Biochemist: A tryptophan sits on a strand in the middle of this site, among leucines and a methionine, with a helix alongside. The target is a thioredoxin from Cytophagales, and the binder is a 63-residue helical minibinder.

Target: MPSEKNEGTSEVPAGMSQDEFQKLIASTQPVLIDFFAPWCAPCKQMAPTLEKLTKEYAGKATIKTINYDDNKALARSLQVDEIPVFLLYKNGMLLWRGMGLMPEKEFREVIDGAL

Starting binder: MRRKISRKTYKRQLKIFKENLKNLKNKEEAKEYYRQAMKVYGKRFSKKQKREMKRLLKKILKL

Predicted structure:
């Protein structure tokens, strides 16, 4: 019984499949995608802000953090070649793209505009 | 409120806007997308930038 397929896959990191991504962004509520990596100091600076917004927008918008290193194919397809990058979707459509350190107020502005 | 947007950021937003419009085949969906996009990020654009995006919408809707 072959059960040792985990060793041979590069899927050890919990990457998001294209199907999972497409279902996520198809939401009728806004979805803010955050591409991050542990080695990215600006990404770590943003984490408290994103955690706060996640709680504040619960039920109205989704904030989903995606590890860049675990999702290189997805990132490439979305033209994410530096981080942090933020993508705001609704109904399967990209509405807004942000890059770098972002003030909390700007996140609120774009999420509110999409509600 | 800051009204400044870098040229690089605007060009990225414009590219995204163009690509999305190409994928919309229903005029009502394209108009609704434009309204939503302007609510999301239009406040940070200059009047000239907003006119450019509206021109692109009109061009696609006429096709």
């Amino acid at each position: 019984m072959p059960s040792e397929k985990n060793e041979g896959t590069s899927e050890v990191p919990a990457g998001m499949s294209q199907d999972e991504f497409q279902k996520l962004i198809a939401s009728t509520q806004p979805v803010l995608i955050d591409f991050f990596a542990p080695w990215c100091a600006p990404c770590k600076q943003m984490a408290p802000t994103l955690e706060k917004l996640t709680k504040e927008y619960a039920g109205k918008a989704t904030i989903k953090t995606i590890n860049y290193d675990d999702n290189k194919a997805l990132a490439r397809s979305l033209q994410v070649d530096e981080i942090p990058v933020f993508l705001l979707y609704k109904n399967g459509m990209l509405l807004w793209r942000g890059m770098g350190l972002m003030p909390e107020k700007e996140f609120r502005e774009v999420i509110d505009g999409a509600l | 409120m800051r009204r400044k947007i870098s040229r690089k950021t605007y060009k990225r937003q414009l590219k995204i806007f163009k690509e999305n419009l190409k994928n919309l085949k229903n005029k009502e969906e394209a108009k609704e997308y434009y309204r939503q996009a302007m609510k999301v990020y239009g406040k940070r654009f200059s009047k000239k930038q907003k006119r450019e995006m509206k021109r692109l919408l009109k061009k696609i809707l006429k096709l």

Structural biologist: That is the target's Trp96. The binder's first helix meets the strand from Met93 to Arg97, while its second covers Leu95, Trp96 and the target helix around Val110 and Gly113. Every structure and binding outcome here comes from computation, with nothing measured. Each design is compared with the parent sequence, the best so far.

Biochemist: Do alanine in place of Tyr33 and isoleucine in place of Val40, both in the binder's second helix, strengthen binding?

Structural biologist: Yes, predicted binding strengthens, and this becomes the parent sequence. Ala33 keeps the tyrosine's contact with target Met93 but gives up Leu95. Ile40 touches less of the target than valine does, retaining Leu95, Val110 and Gly113, while binder Ile16 gains Trp96. Trimming one side chain and enlarging another may seat the helices better, but neither mutation is isolated.

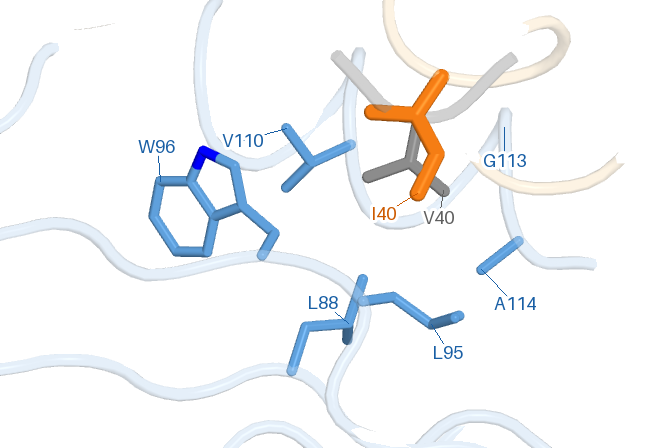
Isoleucine in place of Val40 near target Leu95, Trp96 and Val110, with the old side chain gray, the new orange and target residues blue. The close-ups each come from a single predicted structure, whose polar contacts are dashed; the text counts only contacts that most of the models share.

Biochemist: Give me a call on glutamine in place of Arg12 with isoleucine in place of Gln36: keep, cut, or indifferent?

Structural biologist: Cut; predicted binding worsens. In the first helix, Arg12 rests against target Met99, whereas glutamine only grazes Arg97. In the second, Ile36 adds target Ala114 to its Leu95 contact, but binder Ile40 loses Leu95 and Ala33 loses Met93. The local gain may cost packing nearby.

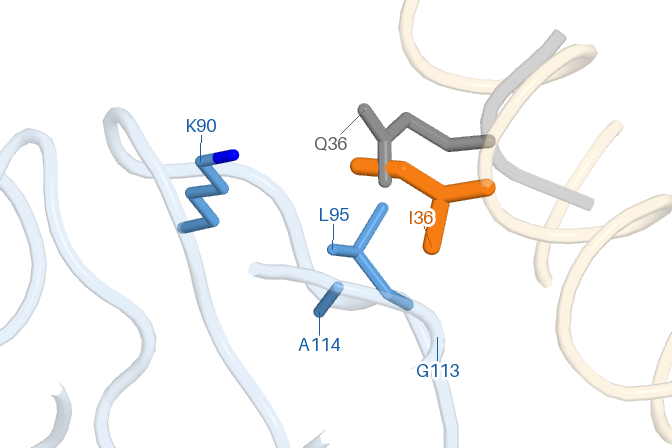
Isoleucine in place of Gln36, with target Lys90, Leu95, Gly113 and Ala114.

Biochemist: I only have budget for improvements. Does methionine in place of Gln13, tryptophan in place of Asn20 and isoleucine in place of Tyr41 qualify?

Structural biologist: It doesn't; predicted binding is flat. Met13 trades a hydrogen bond to the target's Leu95 backbone for contact with Val110. Trp20, like asparagine, lies against Met93 and hydrogen-bonds to the Leu94 backbone. As the binder shifts, Ile41 meets Gly113 and Ala114, giving up the tyrosine's hydrogen bonds to Trp96 and Glu106. Gains and losses may cancel.

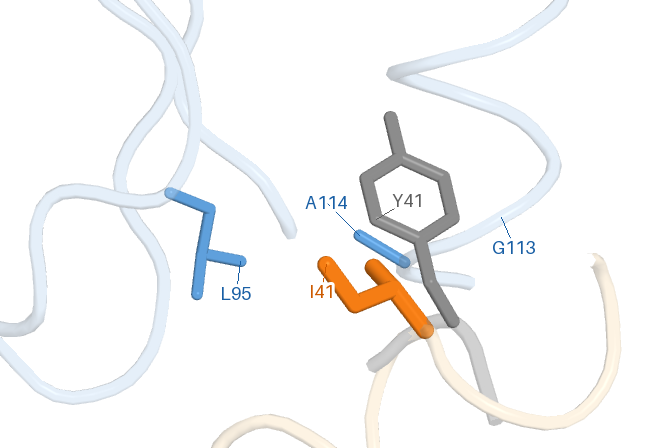
Isoleucine in place of Tyr41 near target Leu95, Gly113 and Ala114, with the old binder overlaid on the new pose.

Biochemist: Is leucine in place of Phe17, with isoleucine in place of Gln36, deleterious?

Structural biologist: Yes, it is predicted to be deleterious. Neither residue at binder position 17 steadily touches the target. Ile36 reaches beyond target Leu95 to Gly113 and Ala114, but binder Ala33 loses Met93, and Lys39 loses its hydrogen bond to the Leu115 backbone. The smaller leucine might also support the binder's own fold less well.

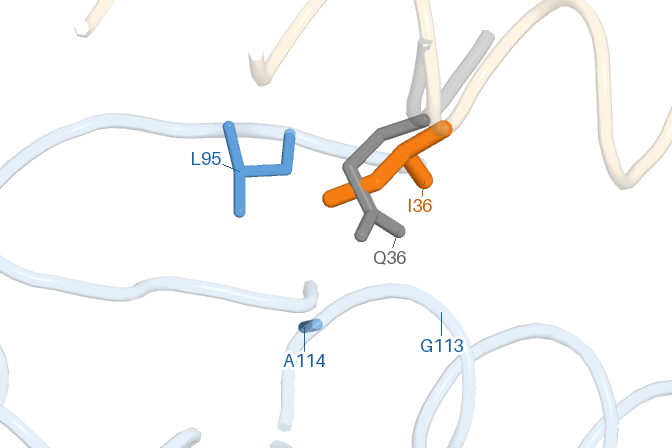
Isoleucine in place of Gln36 near target Leu95, Gly113 and Ala114, with the old binder overlaid on the new pose.

Biochemist: Does leucine in place of Arg2, with glutamate in place of Asn20, enhance binding?

Structural biologist: No, it greatly reduces predicted binding, and the binder cannot be placed reliably. Binder Arg2 has no lasting target contact to lose, so suspicion falls on position 20. Asparagine can donate a hydrogen bond to the target's Leu94 backbone; charged glutamate cannot, and would sit beside nonpolar Met93.

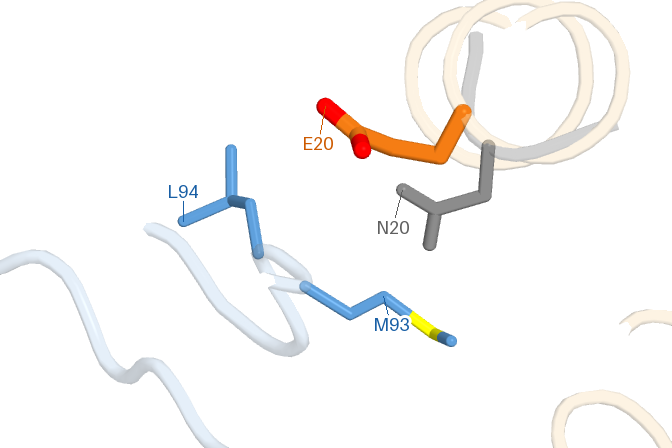
Glutamate in place of Asn20 near target Met93 and Leu94, overlaid on the parent's pose.

Biochemist: My colleague thinks that glutamate in place of Arg3, valine in place of Lys15 and valine in place of Asn20 binds more poorly than the parent sequence. Is that true?

Structural biologist: The prediction agrees, by a wide margin, and offers no trustworthy placement. Binder Arg3 forms a salt bridge with target Glu106, which glutamate would repel. Lys15 only brushes target Gln79. Valine at 20 cannot supply asparagine's hydrogen bond, so there are competing explanations.

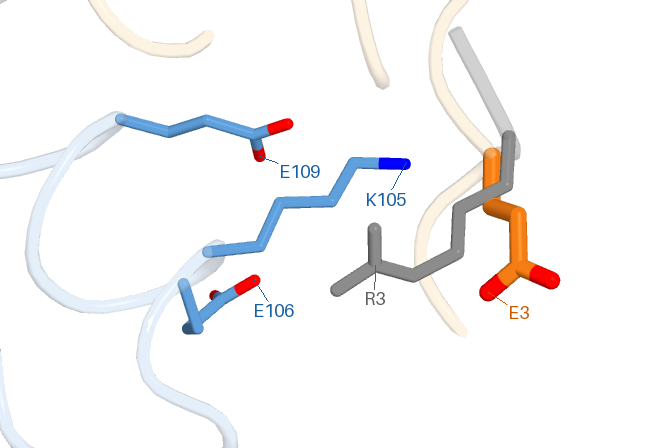
Glutamate in place of Arg3 near target Lys105, Glu106 and Glu109, overlaid on the parent's pose.

Biochemist: Do glutamine in place of Arg12 and methionine in place of Ile16 strengthen binding?

Structural biologist: Yes, modelled binding strengthens, making this the parent sequence. The binder shifts, and Gln12 keeps target Met99 while touching and hydrogen-bonding to Arg97. Met16 adds Leu95 to isoleucine's contacts with Leu94, Trp96 and Arg97. A neutral residue beside Arg97 and a flexible hydrophobic one along the strand plausibly suit this surface, although Gln12 also appears in an earlier, weaker design.

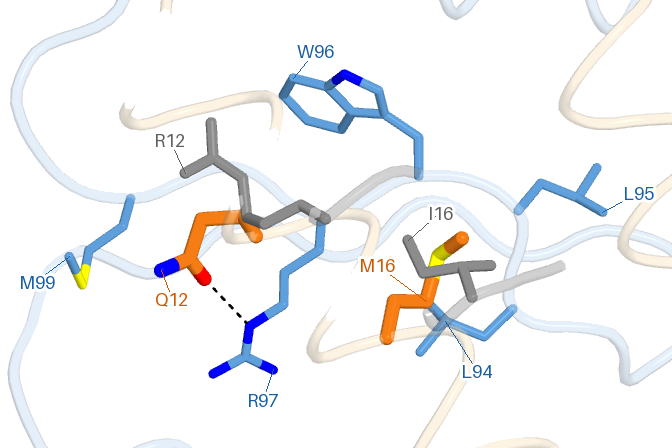
Methionine in place of Ile16 and glutamine in place of Arg12, with target Leu94 through Arg97 and Met99.

Biochemist: Keep, cut, or indifferent on isoleucine in place of Gln36 with methionine in place of Ala37?

Structural biologist: Cut; computed binding worsens. Ile36 again adds target Ala114, but Met37 loses the contact that alanine makes with Leu95. The binder moves, and its Gln12 loses Met99 and the hydrogen bond to Arg97. Perhaps methionine is too long to tuck into alanine's space.

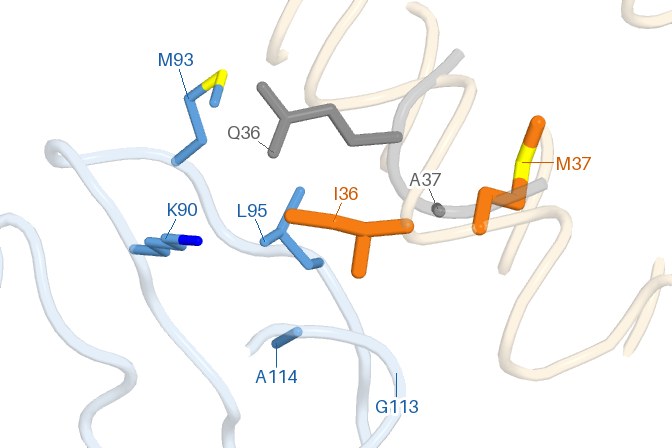
Isoleucine in place of Gln36 and methionine in place of Ala37, near target Met93, Leu95 and Ala114.

Biochemist: Does glycine in place of Asn20, with isoleucine in place of Gln36, earn a share of my budget?

Structural biologist: It doesn't; predicted binding drops sharply, leaving no dependable model of the complex. In this parent, Asn20 only skims target Leu94 and Gln36 rests on Leu95, so the contacts hardly explain the drop. Glycine's flexibility may destabilize the binder's first helix.

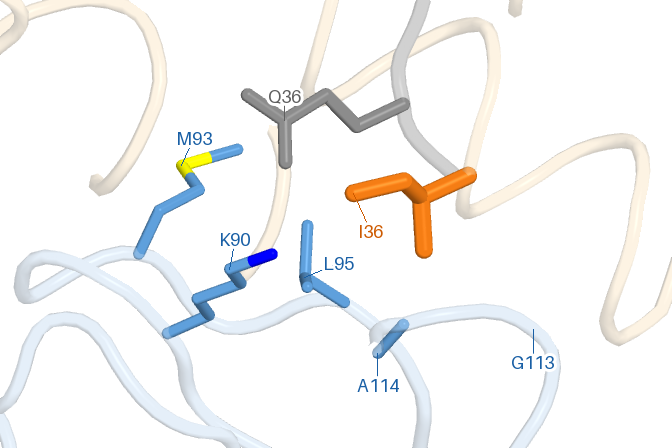
Isoleucine in place of Gln36, with target Lys90, Met93, Leu95 and Ala114.

Biochemist: Is it deleterious to combine isoleucine in place of Gln36, phenylalanine in place of Met53 and glutamine in place of Leu63?

Structural biologist: No; it is predicted to be advantageous, and becomes the parent sequence. Ile36 spans target Leu95 and Ala114. With the binder repositioned, its Asn20 regains Met93 and Glu32 forms a salt bridge with Lys90. Positions 53, in the third helix, and 63, at the tail, have no steady target contact before or after. Since Ile36 also occurs in weaker designs, those mutations may help indirectly, through the fold.

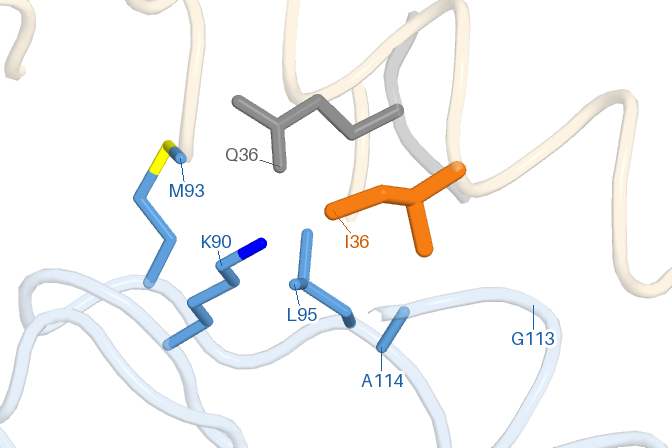
Isoleucine in place of Gln36, beside target Lys90, Met93, Leu95 and Ala114.

Biochemist: Does valine in place of Met16, glutamine in place of Arg35 and glutamine in place of Ile40 enhance binding?

Structural biologist: No, expected binding falls steeply. Val16 keeps target Leu94 but swaps Trp96 for Leu95. Gln40 also leaves Trp96, despite hydrogen-bonding to the Val110 backbone. Gln35 drops arginine's hydrogen bond to the Leu115 backbone. Losing hydrophobic cover over the tryptophan is a plausible cause.

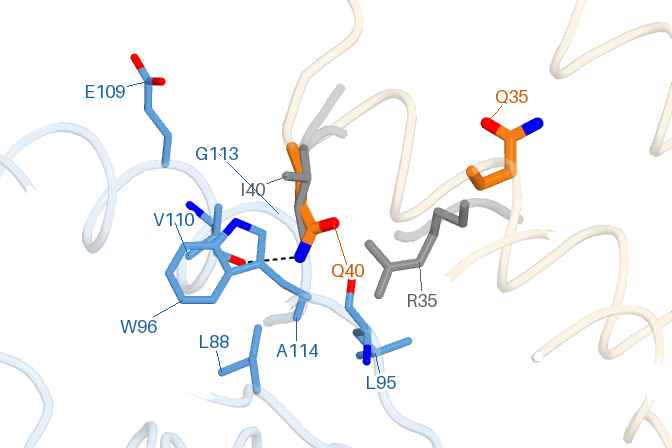
Glutamine in place of both Ile40 and Arg35, near target Leu95, Trp96, Val110 and Gly113.

Biochemist: My colleague expects lysine in place of Arg3, with glycine in place of Asn20, to bind more poorly than the parent sequence. Your opinion?

Structural biologist: Predicted binding is indeed much poorer. Lys3 stays positive but loses the salt bridge to target Glu106. Gly20 loses the hydrogen bond to Leu94 and scarcely reaches Met93. Binder Phe17, Leu21 and Leu24 now touch that methionine, apparently without compensating.

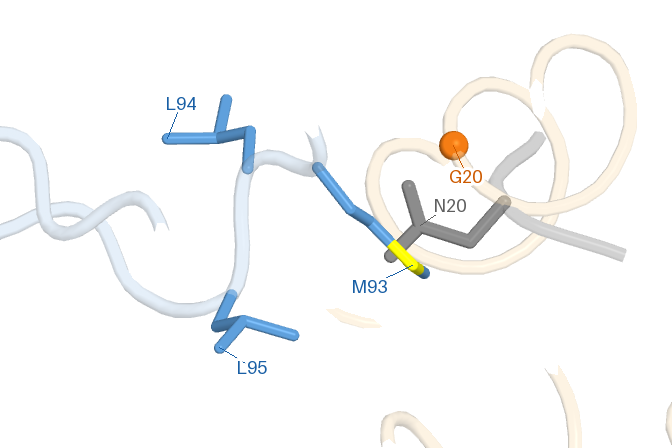
Glycine in place of Asn20, with target Met93, Leu94 and Leu95.

Biochemist: Do methionine in place of Glu29, valine in place of Ile40 and phenylalanine in place of Tyr41 strengthen binding?

Structural biologist: No, predicted binding gets weaker. Glu29 lies against target Met93, which Met29 only brushes. The shorter Val40 keeps Val110 but exchanges Trp96 for Gly113. Phe41 still contacts Trp96, but lacks the hydroxyl to hydrogen-bond with it. Any of these losses could contribute.

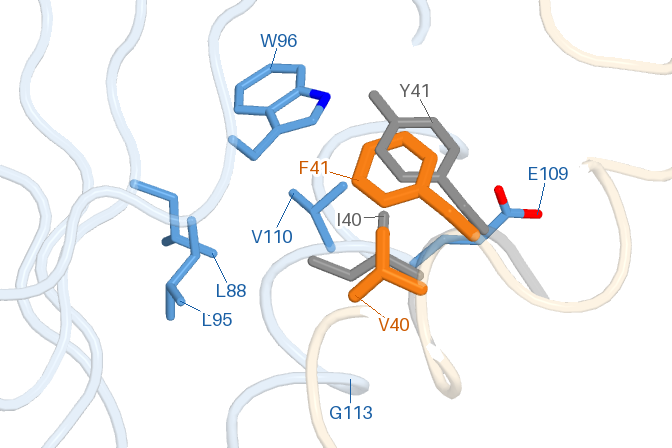
Valine in place of Ile40 and phenylalanine in place of Tyr41, near target Leu95, Trp96 and Val110.

Biochemist: What is your call on glutamine in place of Met1, glycine in place of Asn20 and methionine in place of Ala37?

Structural biologist: Cut; modelled binding is far worse. Binder position 1 makes no regular target contact either way. Gly20 loses both Met93 and Leu94, while Met37 gains only a glancing touch on Leu95. The salt bridge from binder Glu32 to target Lys90 also disappears, suggesting that this end of the interface loosens.

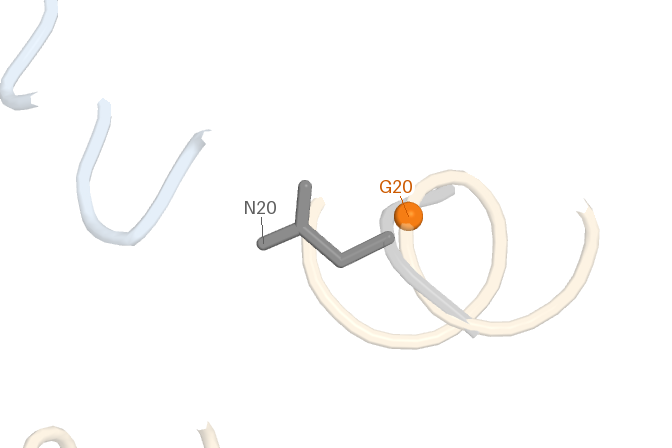
Glycine in place of Asn20, with the old binder overlaid on the new pose and no target residue near enough to draw.

Biochemist: Does serine in place of Thr9, with glycine in place of Asn20, qualify for my budget?

Structural biologist: It doesn't; predicted binding goes far down. Neither residue at binder position 9 holds a target contact. Gly20 again forfeits the Leu94 hydrogen bond and most contact with Met93. With such a conservative partner mutation, glycine is the likelier cause.

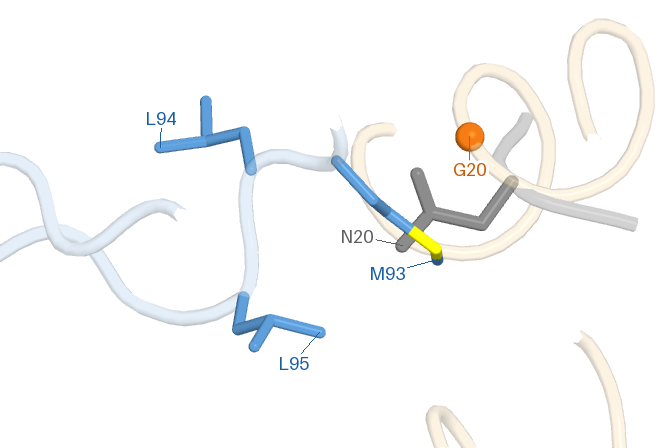
Glycine in place of Asn20, beside target Met93, Leu94 and Leu95.

Biochemist: Is methionine in place of Arg35, with threonine in place of Ile36, deleterious?

Structural biologist: Yes, severely so in the prediction. Met35 escapes the like charge of target Lys90 but loses the hydrogen bond to the Leu115 backbone. Thr36 still touches Leu95 and Ala114, though it brings a hydroxyl to nonpolar neighbours. Either change could be costly.

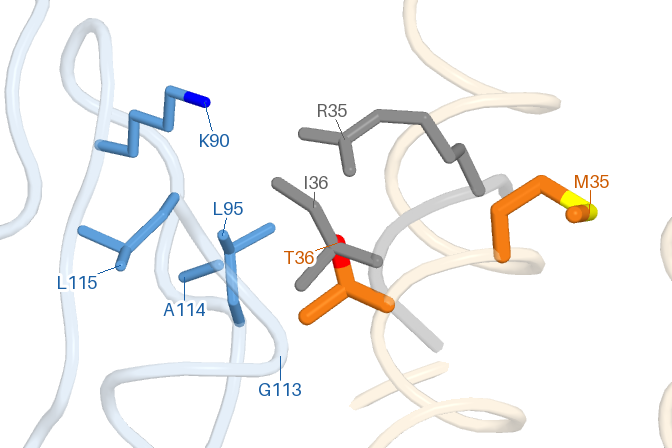
Threonine in place of Ile36 and methionine in place of Arg35, near target Lys90, Leu95, Ala114 and Leu115.

Biochemist: Which design comes out best overall?

Structural biologist: The one carrying Gln12, Met16, Ala33, Ile36, Ile40, Phe53 and Gln63. Its interface is confidently modelled, and its predicted binding is far better than the starting binder's.

Best design: MRRKISRKTYKQQLKMFKENLKNLKNKEEAKEAYRIAMKIYGKRFSKKQKREFKRLLKKILKQ

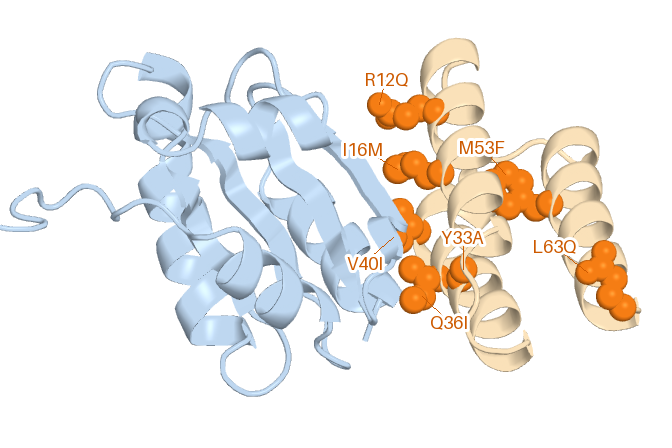
The whole final complex, with the target pale blue, the binder pale orange and side chains that differ from the start as orange spheres.

Biochemist: So what does this target want from a binder?

Structural biologist: The predictions favor hydrophobic cover around target Trp96, from binder Met16, Ile40 and Tyr41, whose hydroxyl adds a hydrogen bond. Position 20 appears to need a side chain that meets Met93 and hydrogen-bonds to the Leu94 backbone, as asparagine and tryptophan both do. Small alanines fit at 33 and 37, while isoleucine at 36 spans Leu95 and Ala114 but succeeds only alongside the mutations at 53 and 63.

Around the edge, they favor neutral Gln12 beside target Arg97, Arg3 paired with Glu106, Glu32 paired with Lys90, and Arg35 reaching the Leu115 backbone. They argue against glycine, valine or glutamate at 20, methionine at 37, replacing Arg3 or Arg35, and shortening 16 or 40, or putting glutamine at 40 or threonine at 36. Because the mutations always come in groups, each preference remains an inference.